Target, the gp53-like domain-containing protein from Phascolarctobacterium faecium: MVYKQWGYGNSESTQTFPIKFTNSVIGIYGSKRAINYEYTFAATSITNTNFFMSTRNAEGNSRVIACNWLAIGQ

Starting antibody Fv, its heavy and light chains each numbered sequentially: VH: QVQLVQSGAEVKKPGSSVKVSCRASGGNINNLAISWVRQAPGQGLEWMGGIQVVSGRTHYAQKFQGRVTITADASTSTAYMELSSLRSEDTAVYYCARQSVFPSDDEGEYRQALEYWGQGTLVTVSS VL: AIRMTQSPSSVSASVGDRVTITCRASQSIDDELAWYQQKPGKAPKLLIYSASSLLSGVPSRFSGSGSGTDFTLTISSLQPEDFATYYCQQSYSDPYTFGPGTKVDIK

Folding the sequences together gives this model.
């Protein structure tokens, strides 16, 4: 059974799922809540309870940007 | 009540290495980012590098690339800076500092600055 | 790397004087500039972030202005406790370089 969870938070920090996924996280998708075309959303260090939300540019710089995210898993 | 506590002063010989620790307490571990800044006697501040403690991502000033290694232990909220092949010009006070983020006029974007600083660790390199 | 310069390198002033310190970046850094105060034997202390935003608890006699490449820190009425060295730092692009510092001496 596939579940959807979502949140809002600042990048360059850990985001916690409202409810633990019991099997695995299939994917995490996000968008920035800012007009900033240089920095790209990524989710890393994914567990059944949380993930690290990052926004980086091509030069490797990080910036804190407010983001919405959606997680899909089982 | 964010605090950064560094390891004590060290005296080293040329050619050796030093590893300075910086333990963070208070604040949110989820966004813990630590910079290392040094200051030679009578000189200005020099940014060396930094680490995001949770992700482990590091970045270094080119001057120190190859000689400095910055690491972290997320379970203890501790960052480390190791400088190798020490020379007398490496004699300095080494600070760790924690980044804070601040809202900007642009909704959803933040600015950063080093708000919290450790007490400094004097490293003396002499023969 | 973005080079940061400061002017003057030092200044002597009397209590009550207006002191202005300038910082220049080698390229535009938008408003991503911070100002720090450092007293002898102490760690630096953040005063201003985002070029002009005063950190909570910092006296209102401190102010900052500028964007792009040219920035200023102003102390509107110098106090004895303002004897220190002042540094700017850009946070636009790593490496996050500091300016060379400006020493403020009180006559």

All structures and binding outcomes described here were predicted by computation, and none came from an assay.

The change in round 1 was heavy Y110→R / light D30→S, and the predicted hold on the target became tighter. In CDR-H3, the tyrosine had hydrogen-bonded to target N10 and rested against N10 and V64. Arginine kept those contacts and also reached target Y8, though it lost a backbone bond to V64. Elsewhere, heavy Q52 gained a hydrogen bond to the backbone of target E12, while heavy R57 lost its salt bridge to that residue. Light position 30 made no lasting contact, so the long, polar arginine seemed the likelier contributor, but it was not tested alone. This variant became the current lead.

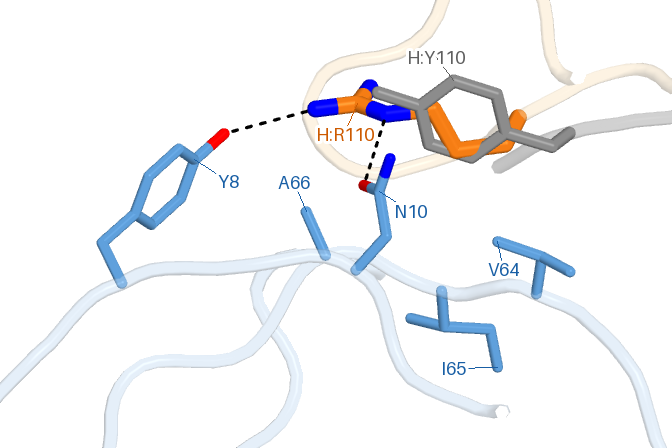
Heavy Y110→R, with the old side chain in gray, the new one in orange, and target Y8, N10, V64, I65 and A66 in blue. The close-ups each come from a single predicted structure, whose polar contacts are dashed; a bond that most other predictions lack is treated as absent in the text.

As for heavy R110→Y / light S30→D / light D31→S in round 2, the binder was predicted to bind more loosely than the current lead. The restored tyrosine recovered its backbone bond to target V64 but hydrogen-bonded to neither Y8 nor N10. The light positions had no stable contact before or after. Heavy R57 regained its salt bridge with target E12, which was apparently too little to compensate.

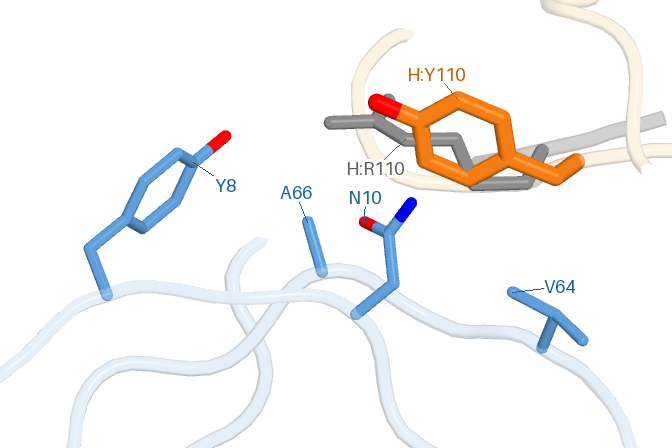
Heavy R110→Y beside target Y8, N10, V64 and A66.

With heavy N30→Y / light Y92→H in place for round 3, predicted binding fell. In CDR-H1, tyrosine preserved the asparagine's packing and backbone bond with target T14. In CDR-L3, light Y92 had made a backbone hydrogen bond to target R63, which histidine only grazed. The visible loss was therefore on the light chain, although the swaps were not separated.

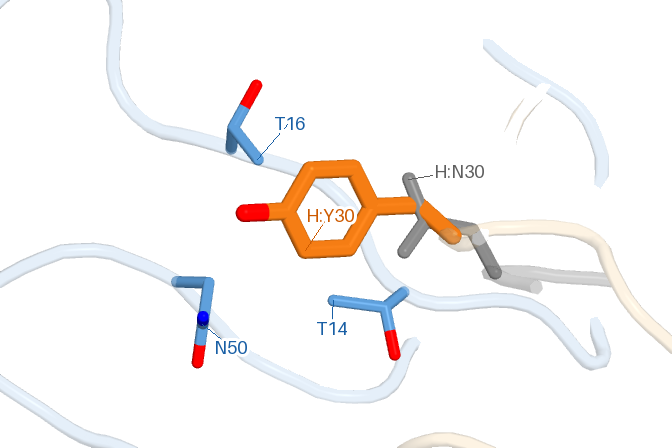
Heavy N30→Y beside target T14, T16 and N50.

Round 4 considered heavy Q52→I / heavy E107→D / heavy R110→A. Relative to the current lead, predicted affinity was sharply lowered. The complex could not be modelled reliably, leaving only the old contacts as clues. Isoleucine could not supply the side-chain hydrogen bonding of heavy Q52, which had linked CDR-H2 to target E12, and alanine could not replace the arginine's bonds to target Y8 and N10. The shorter aspartate may also have strained the salt bridge from CDR-H3 to target R33.

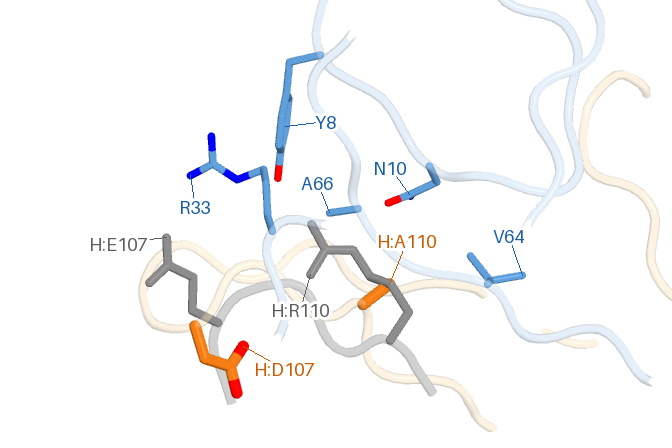
Heavy R110→A / heavy E107→D with target Y8, N10, R33, V64 and A66.

The change in round 5 was heavy V54→Y / heavy E107→Q / light E32→V, and the computed hold became far looser. No dependable binding arrangement emerged. Heavy E107 had formed a salt bridge with target R33, as had light E32 in CDR-L1 with target R63, and the replacements were uncharged. Tyrosine also added bulk in CDR-H2, where valine had just brushed target T14 and F52. Lost charge pairing and crowding were both plausible causes.

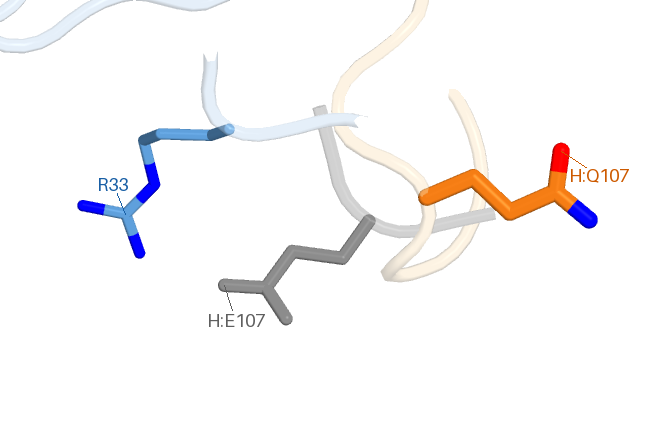
Heavy E107→Q beside target R33.

As for heavy N30→R / heavy G108→K / heavy R110→Y in round 6, the binder was expected to bind much more loosely. Its placement on the target was uncertain. Heavy G108 had bonded backbone to backbone with target A66, a close approach that may have left no room for lysine. The other swaps altered residues lying against target T14 and against target Y8, N10 and V64, so the glycine could not be singled out.

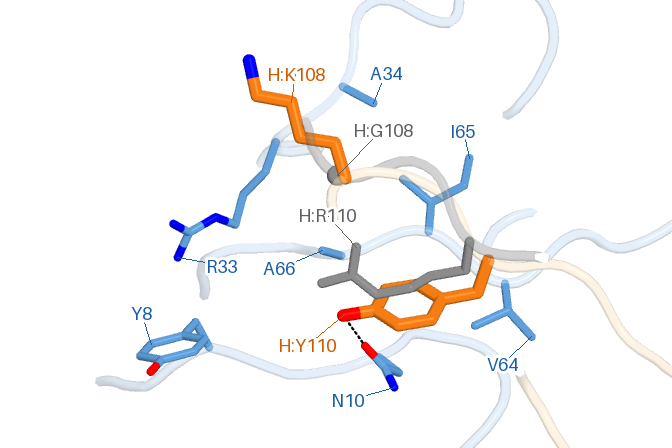
Heavy R110→Y / heavy G108→K with target Y8, N10, R33, A34, V64, I65 and A66.

With heavy G108→L / heavy E109→W / light E32→W in place for round 7, modelled binding fell steeply. Both glutamates had formed salt bridges with target R63, and heavy E109 had also leaned on target A34. The new contacts could not be established. Tryptophans removed the negative charge around that target arginine, and leucine introduced bulk where the loop met target A66, either of which could have spoiled the fit.

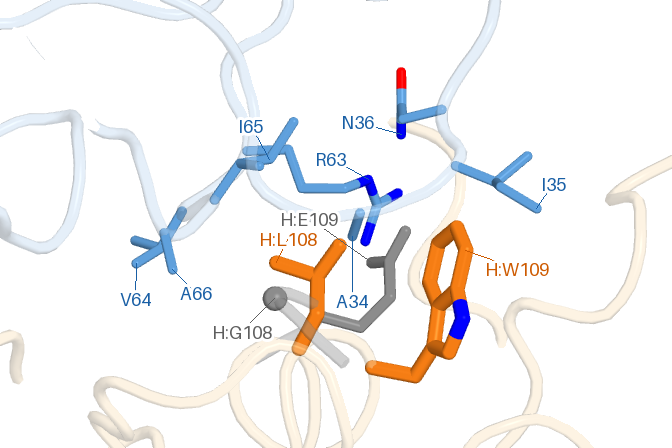
Heavy E109→W / heavy G108→L with target A34, I35, N36, R63, V64, I65 and A66.

Round 8 considered heavy N31→Y / heavy S55→D / heavy R110→Q. Against the current lead, computed affinity was lowered. In CDR-H1, tyrosine settled against target E12 and S13, which asparagine had hardly reached. The CDR-H2 aspartate stayed on target F52 and gained a salt bridge to R56, but also sat near the negative charge of target E12. Glutamine kept the hydrogen bond to target N10 and lost the one to Y8. The repulsion and the lost bond may have outweighed the gains.

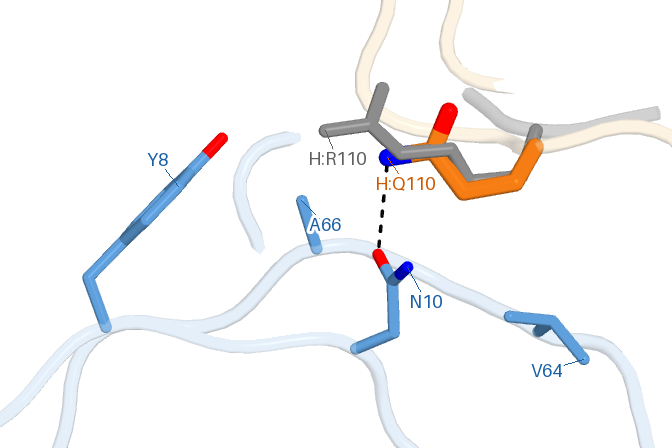
Heavy R110→Q beside target Y8, N10, V64 and A66.

The change in round 9 was heavy V54→L / heavy S55→R / heavy E109→H, and the predicted hold became much looser. The model offered no trustworthy complex. A small serine had fitted against target F52, and arginine would have brought bulk and positive charge near target R56. Histidine, meanwhile, lacked the negative charge that had paired heavy E109 with target R63.

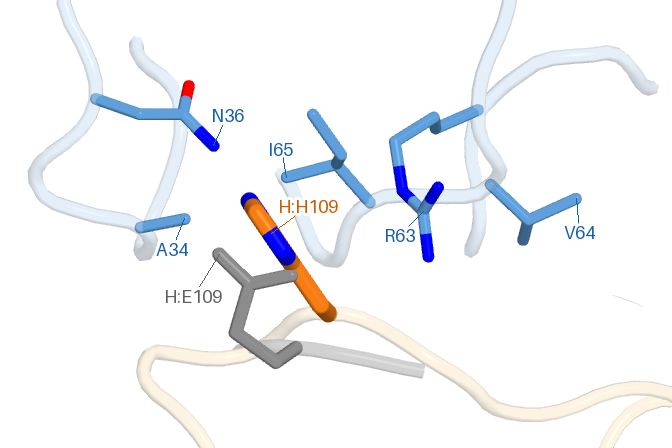
Heavy E109→H beside target A34, N36, R63, V64 and I65.

As for heavy S55→R / heavy E107→P / heavy R110→Q in round 10, the binder was computed to bind far more loosely. Again its position was unresolved. Proline removed the charge facing target R33 and may have distorted the backbone next to heavy G108. Arginine returned to the serine's place by target F52, and glutamine had already failed to bond to target Y8 in round 8.

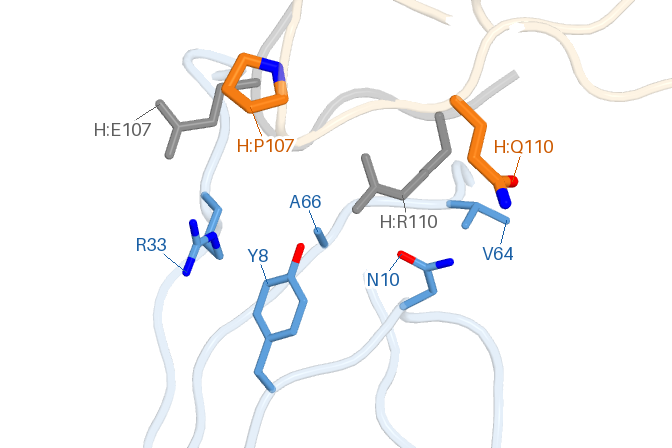
Heavy R110→Q / heavy E107→P with target Y8, N10, R33, V64 and A66.

With heavy N30→H / heavy H59→Y / heavy R110→T in place for round 11, predicted binding dropped greatly. There was no reliable structure to inspect. Threonine was probably too short to reproduce the arginine's bonds to target Y8 and N10. Heavy N30 had lain against target T14, while heavy H59 in CDR-H2 had made no lasting contact. These contacts did not fully explain the size of the drop.

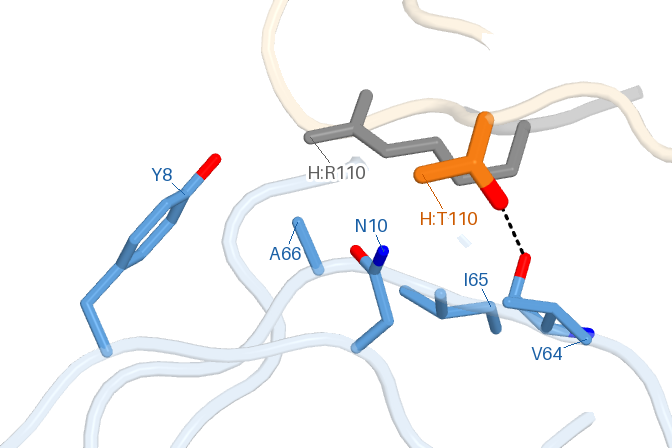
Heavy R110→T beside target Y8, N10, V64, I65 and A66.

Round 12 considered heavy N31→L / heavy R57→T / heavy V101→E. Expected affinity was lowered far below that of the current lead. The variant could not be placed with confidence. In CDR-H3, heavy V101 had made a hydrophobic contact with target V64, probably a poor setting for a charged glutamate. Heavy R57 in CDR-H2 had hydrogen-bonded to target S62 and the G60 backbone, likely beyond threonine's reach, whereas heavy N31 had only skimmed the target.

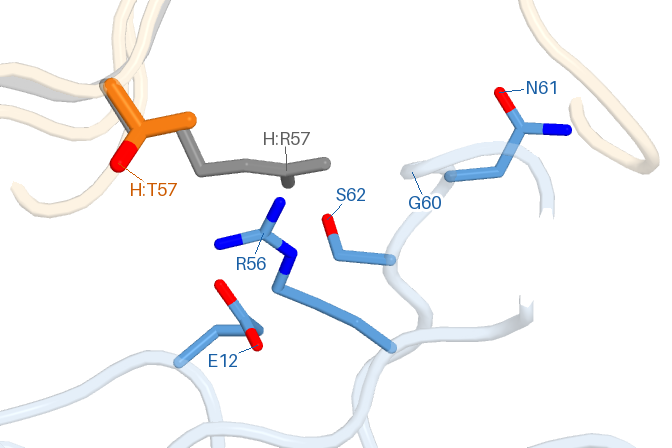
Heavy R57→T, superimposed on the earlier design's pose, with target E12, R56, G60, N61 and S62.

The change in round 13 was heavy R57→K / heavy G108→S, and the modelled hold became looser. Lysine kept a positive charge beside target R56 and the bond to the G60 backbone, but lost the bond to S62. Serine preserved the backbone link to target A66, added a hydrogen bond to the R33 backbone and nestled against R33 and A34. Heavy R110 stopped packing against target N10. With gains and losses mixed, the contacts gave no clear explanation.

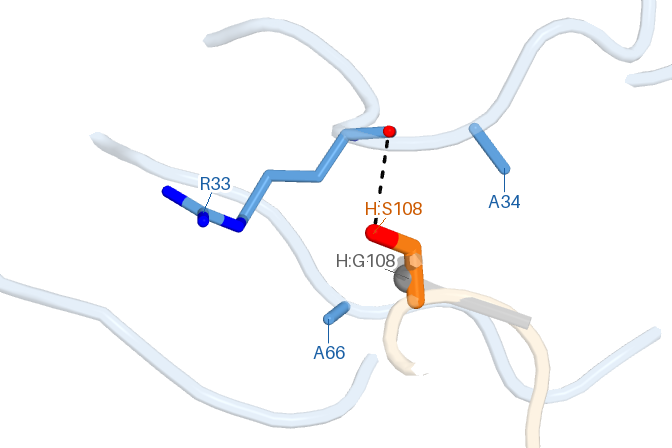
Heavy G108→S beside target R33, A34 and A66.

As for heavy N28→S / heavy R110→Y / light D94→N in round 14, the binder was predicted to bind about as well as the current lead, which was retained. Tyrosine again gave up the hydrogen bonds to target Y8 and N10. In CDR-L3, however, asparagine hydrogen-bonded to target N61, which aspartate had scarcely met, and light S93 bonded there too. Heavy R57 regained its links to target E12 and S54, and heavy position 28 made no stable contact. The gains may have offset the loss of the arginine.

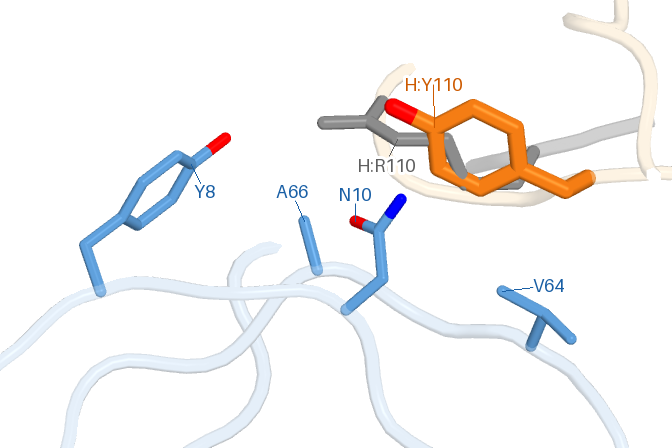
Heavy R110→Y with target Y8, N10, V64 and A66.

With heavy S55→F / heavy E109→T in place for round 15, computed binding fell. Phenylalanine lay against target F52 as serine had, while nearby heavy Q52 lost its bond to the backbone of target E12. Threonine made only glancing contacts, giving up the glutamate's salt bridge to target R63 and its packing against A34. As in rounds 7 and 9, the result was consistent with a preference for an acid at heavy position 109.

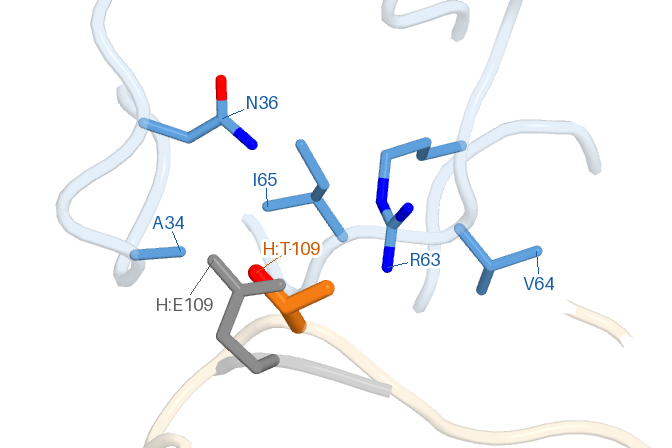
Heavy E109→T beside target A34, N36, R63, V64 and I65.

Round 16 considered heavy V54→P / heavy R57→A / heavy D105→P. Relative to the current lead, predicted affinity was raised. Heavy P54 packed against target F52, which valine had only brushed. Alanine surrendered the hydrogen bonds to target G60 and S62 but removed a positive charge beside target R56, and heavy Q52 gained hydrogen bonds to target E12 and R56. Less repulsion and closer packing may together have seated CDR-H2 better. Heavy position 105 had no persistent contact in either form. All three swaps were carried forward.

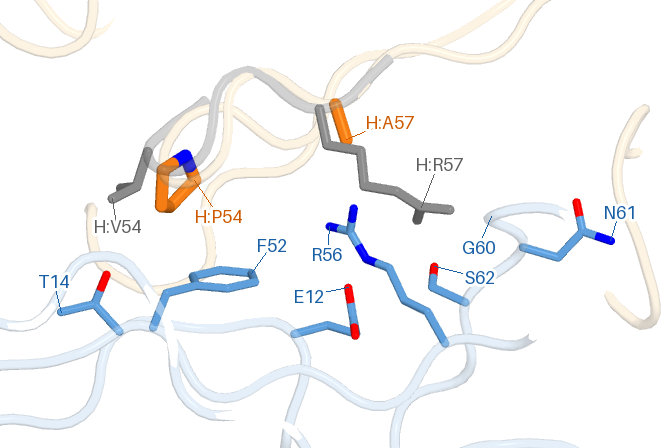
Heavy R57→A / heavy V54→P with target E12, T14, F52, R56, G60, N61 and S62.

The change in round 17 was heavy D106→N / heavy Q112→K / light P95→R, and the predicted hold became tighter. In CDR-H3, lysine lay against target V64, presumably through its hydrocarbon stem, where glutamine had made no lasting contact. The other two positions did not engage the target before or after. Light Y92 gained packing against target R63 and light D94 a backbone hydrogen bond to target N61, suggesting that CDR-L3 had shifted. Some heavy-chain contacts lapsed, including heavy E109 against target A34. These swaps were kept as well.

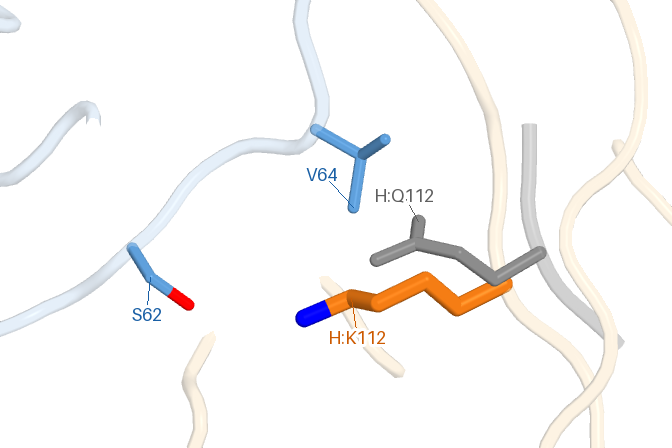
Heavy Q112→K beside target S62 and V64.

The best design combined the swaps of rounds 1, 16 and 17. It was predicted to bind far better than the starting antibody, with moderate confidence in the modelled interface.

Final sequence: VH: QVQLVQSGAEVKKPGSSVKVSCRASGGNINNLAISWVRQAPGQGLEWMGGIQVPSGATHYAQKFQGRVTITADASTSTAYMELSSLRSEDTAVYYCARQSVFPSPNEGERRKALEYWGQGTLVTVSS VL: AIRMTQSPSSVSASVGDRVTITCRASQSISDELAWYQQKPGKAPKLLIYSASSLLSGVPSRFSGSGSGTDFTLTISSLQPEDFATYYCQQSYSDRYTFGPGTKVDIK

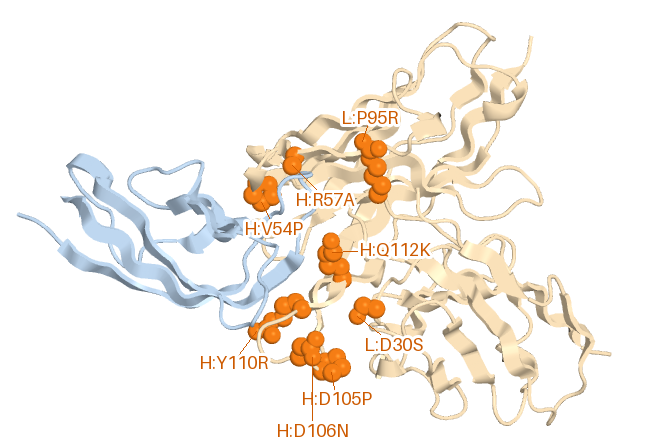
The whole final complex, with the target in pale blue, the binder in pale orange and the side chains that differ from the start as orange spheres.

The predictions favored a CDR-H3 lying along the target strand that holds V64 and A66, attached through the backbones of heavy G108 and R110, with heavy V101 and K112 offering nonpolar surface to target V64. A long hydrogen-bond donor at heavy position 110 reached target Y8 and N10, although a tyrosine variant kept pace when other contacts improved. In CDR-H2, the preferred set was a neutral, polar heavy Q52 for target E12 and R56, compact heavy P54 and S55 against target F52, and a small, uncharged residue at heavy position 57. Heavy N30 held target T14 through its backbone. On the light chain, acidic E32 and aromatic Y92 met target R63, while light D94 engaged target N61 and S62.

The predictions disfavored every variant that replaced the glutamate at heavy position 107, heavy position 109 or light position 32, each of which had paired with target R33 or R63 along the way. They also argued against a side chain at heavy position 108, charge at heavy position 101, bulk or charge at heavy position 55, and short residues at heavy position 110. Because the swaps always came in groups, each of these preferences remained an inference.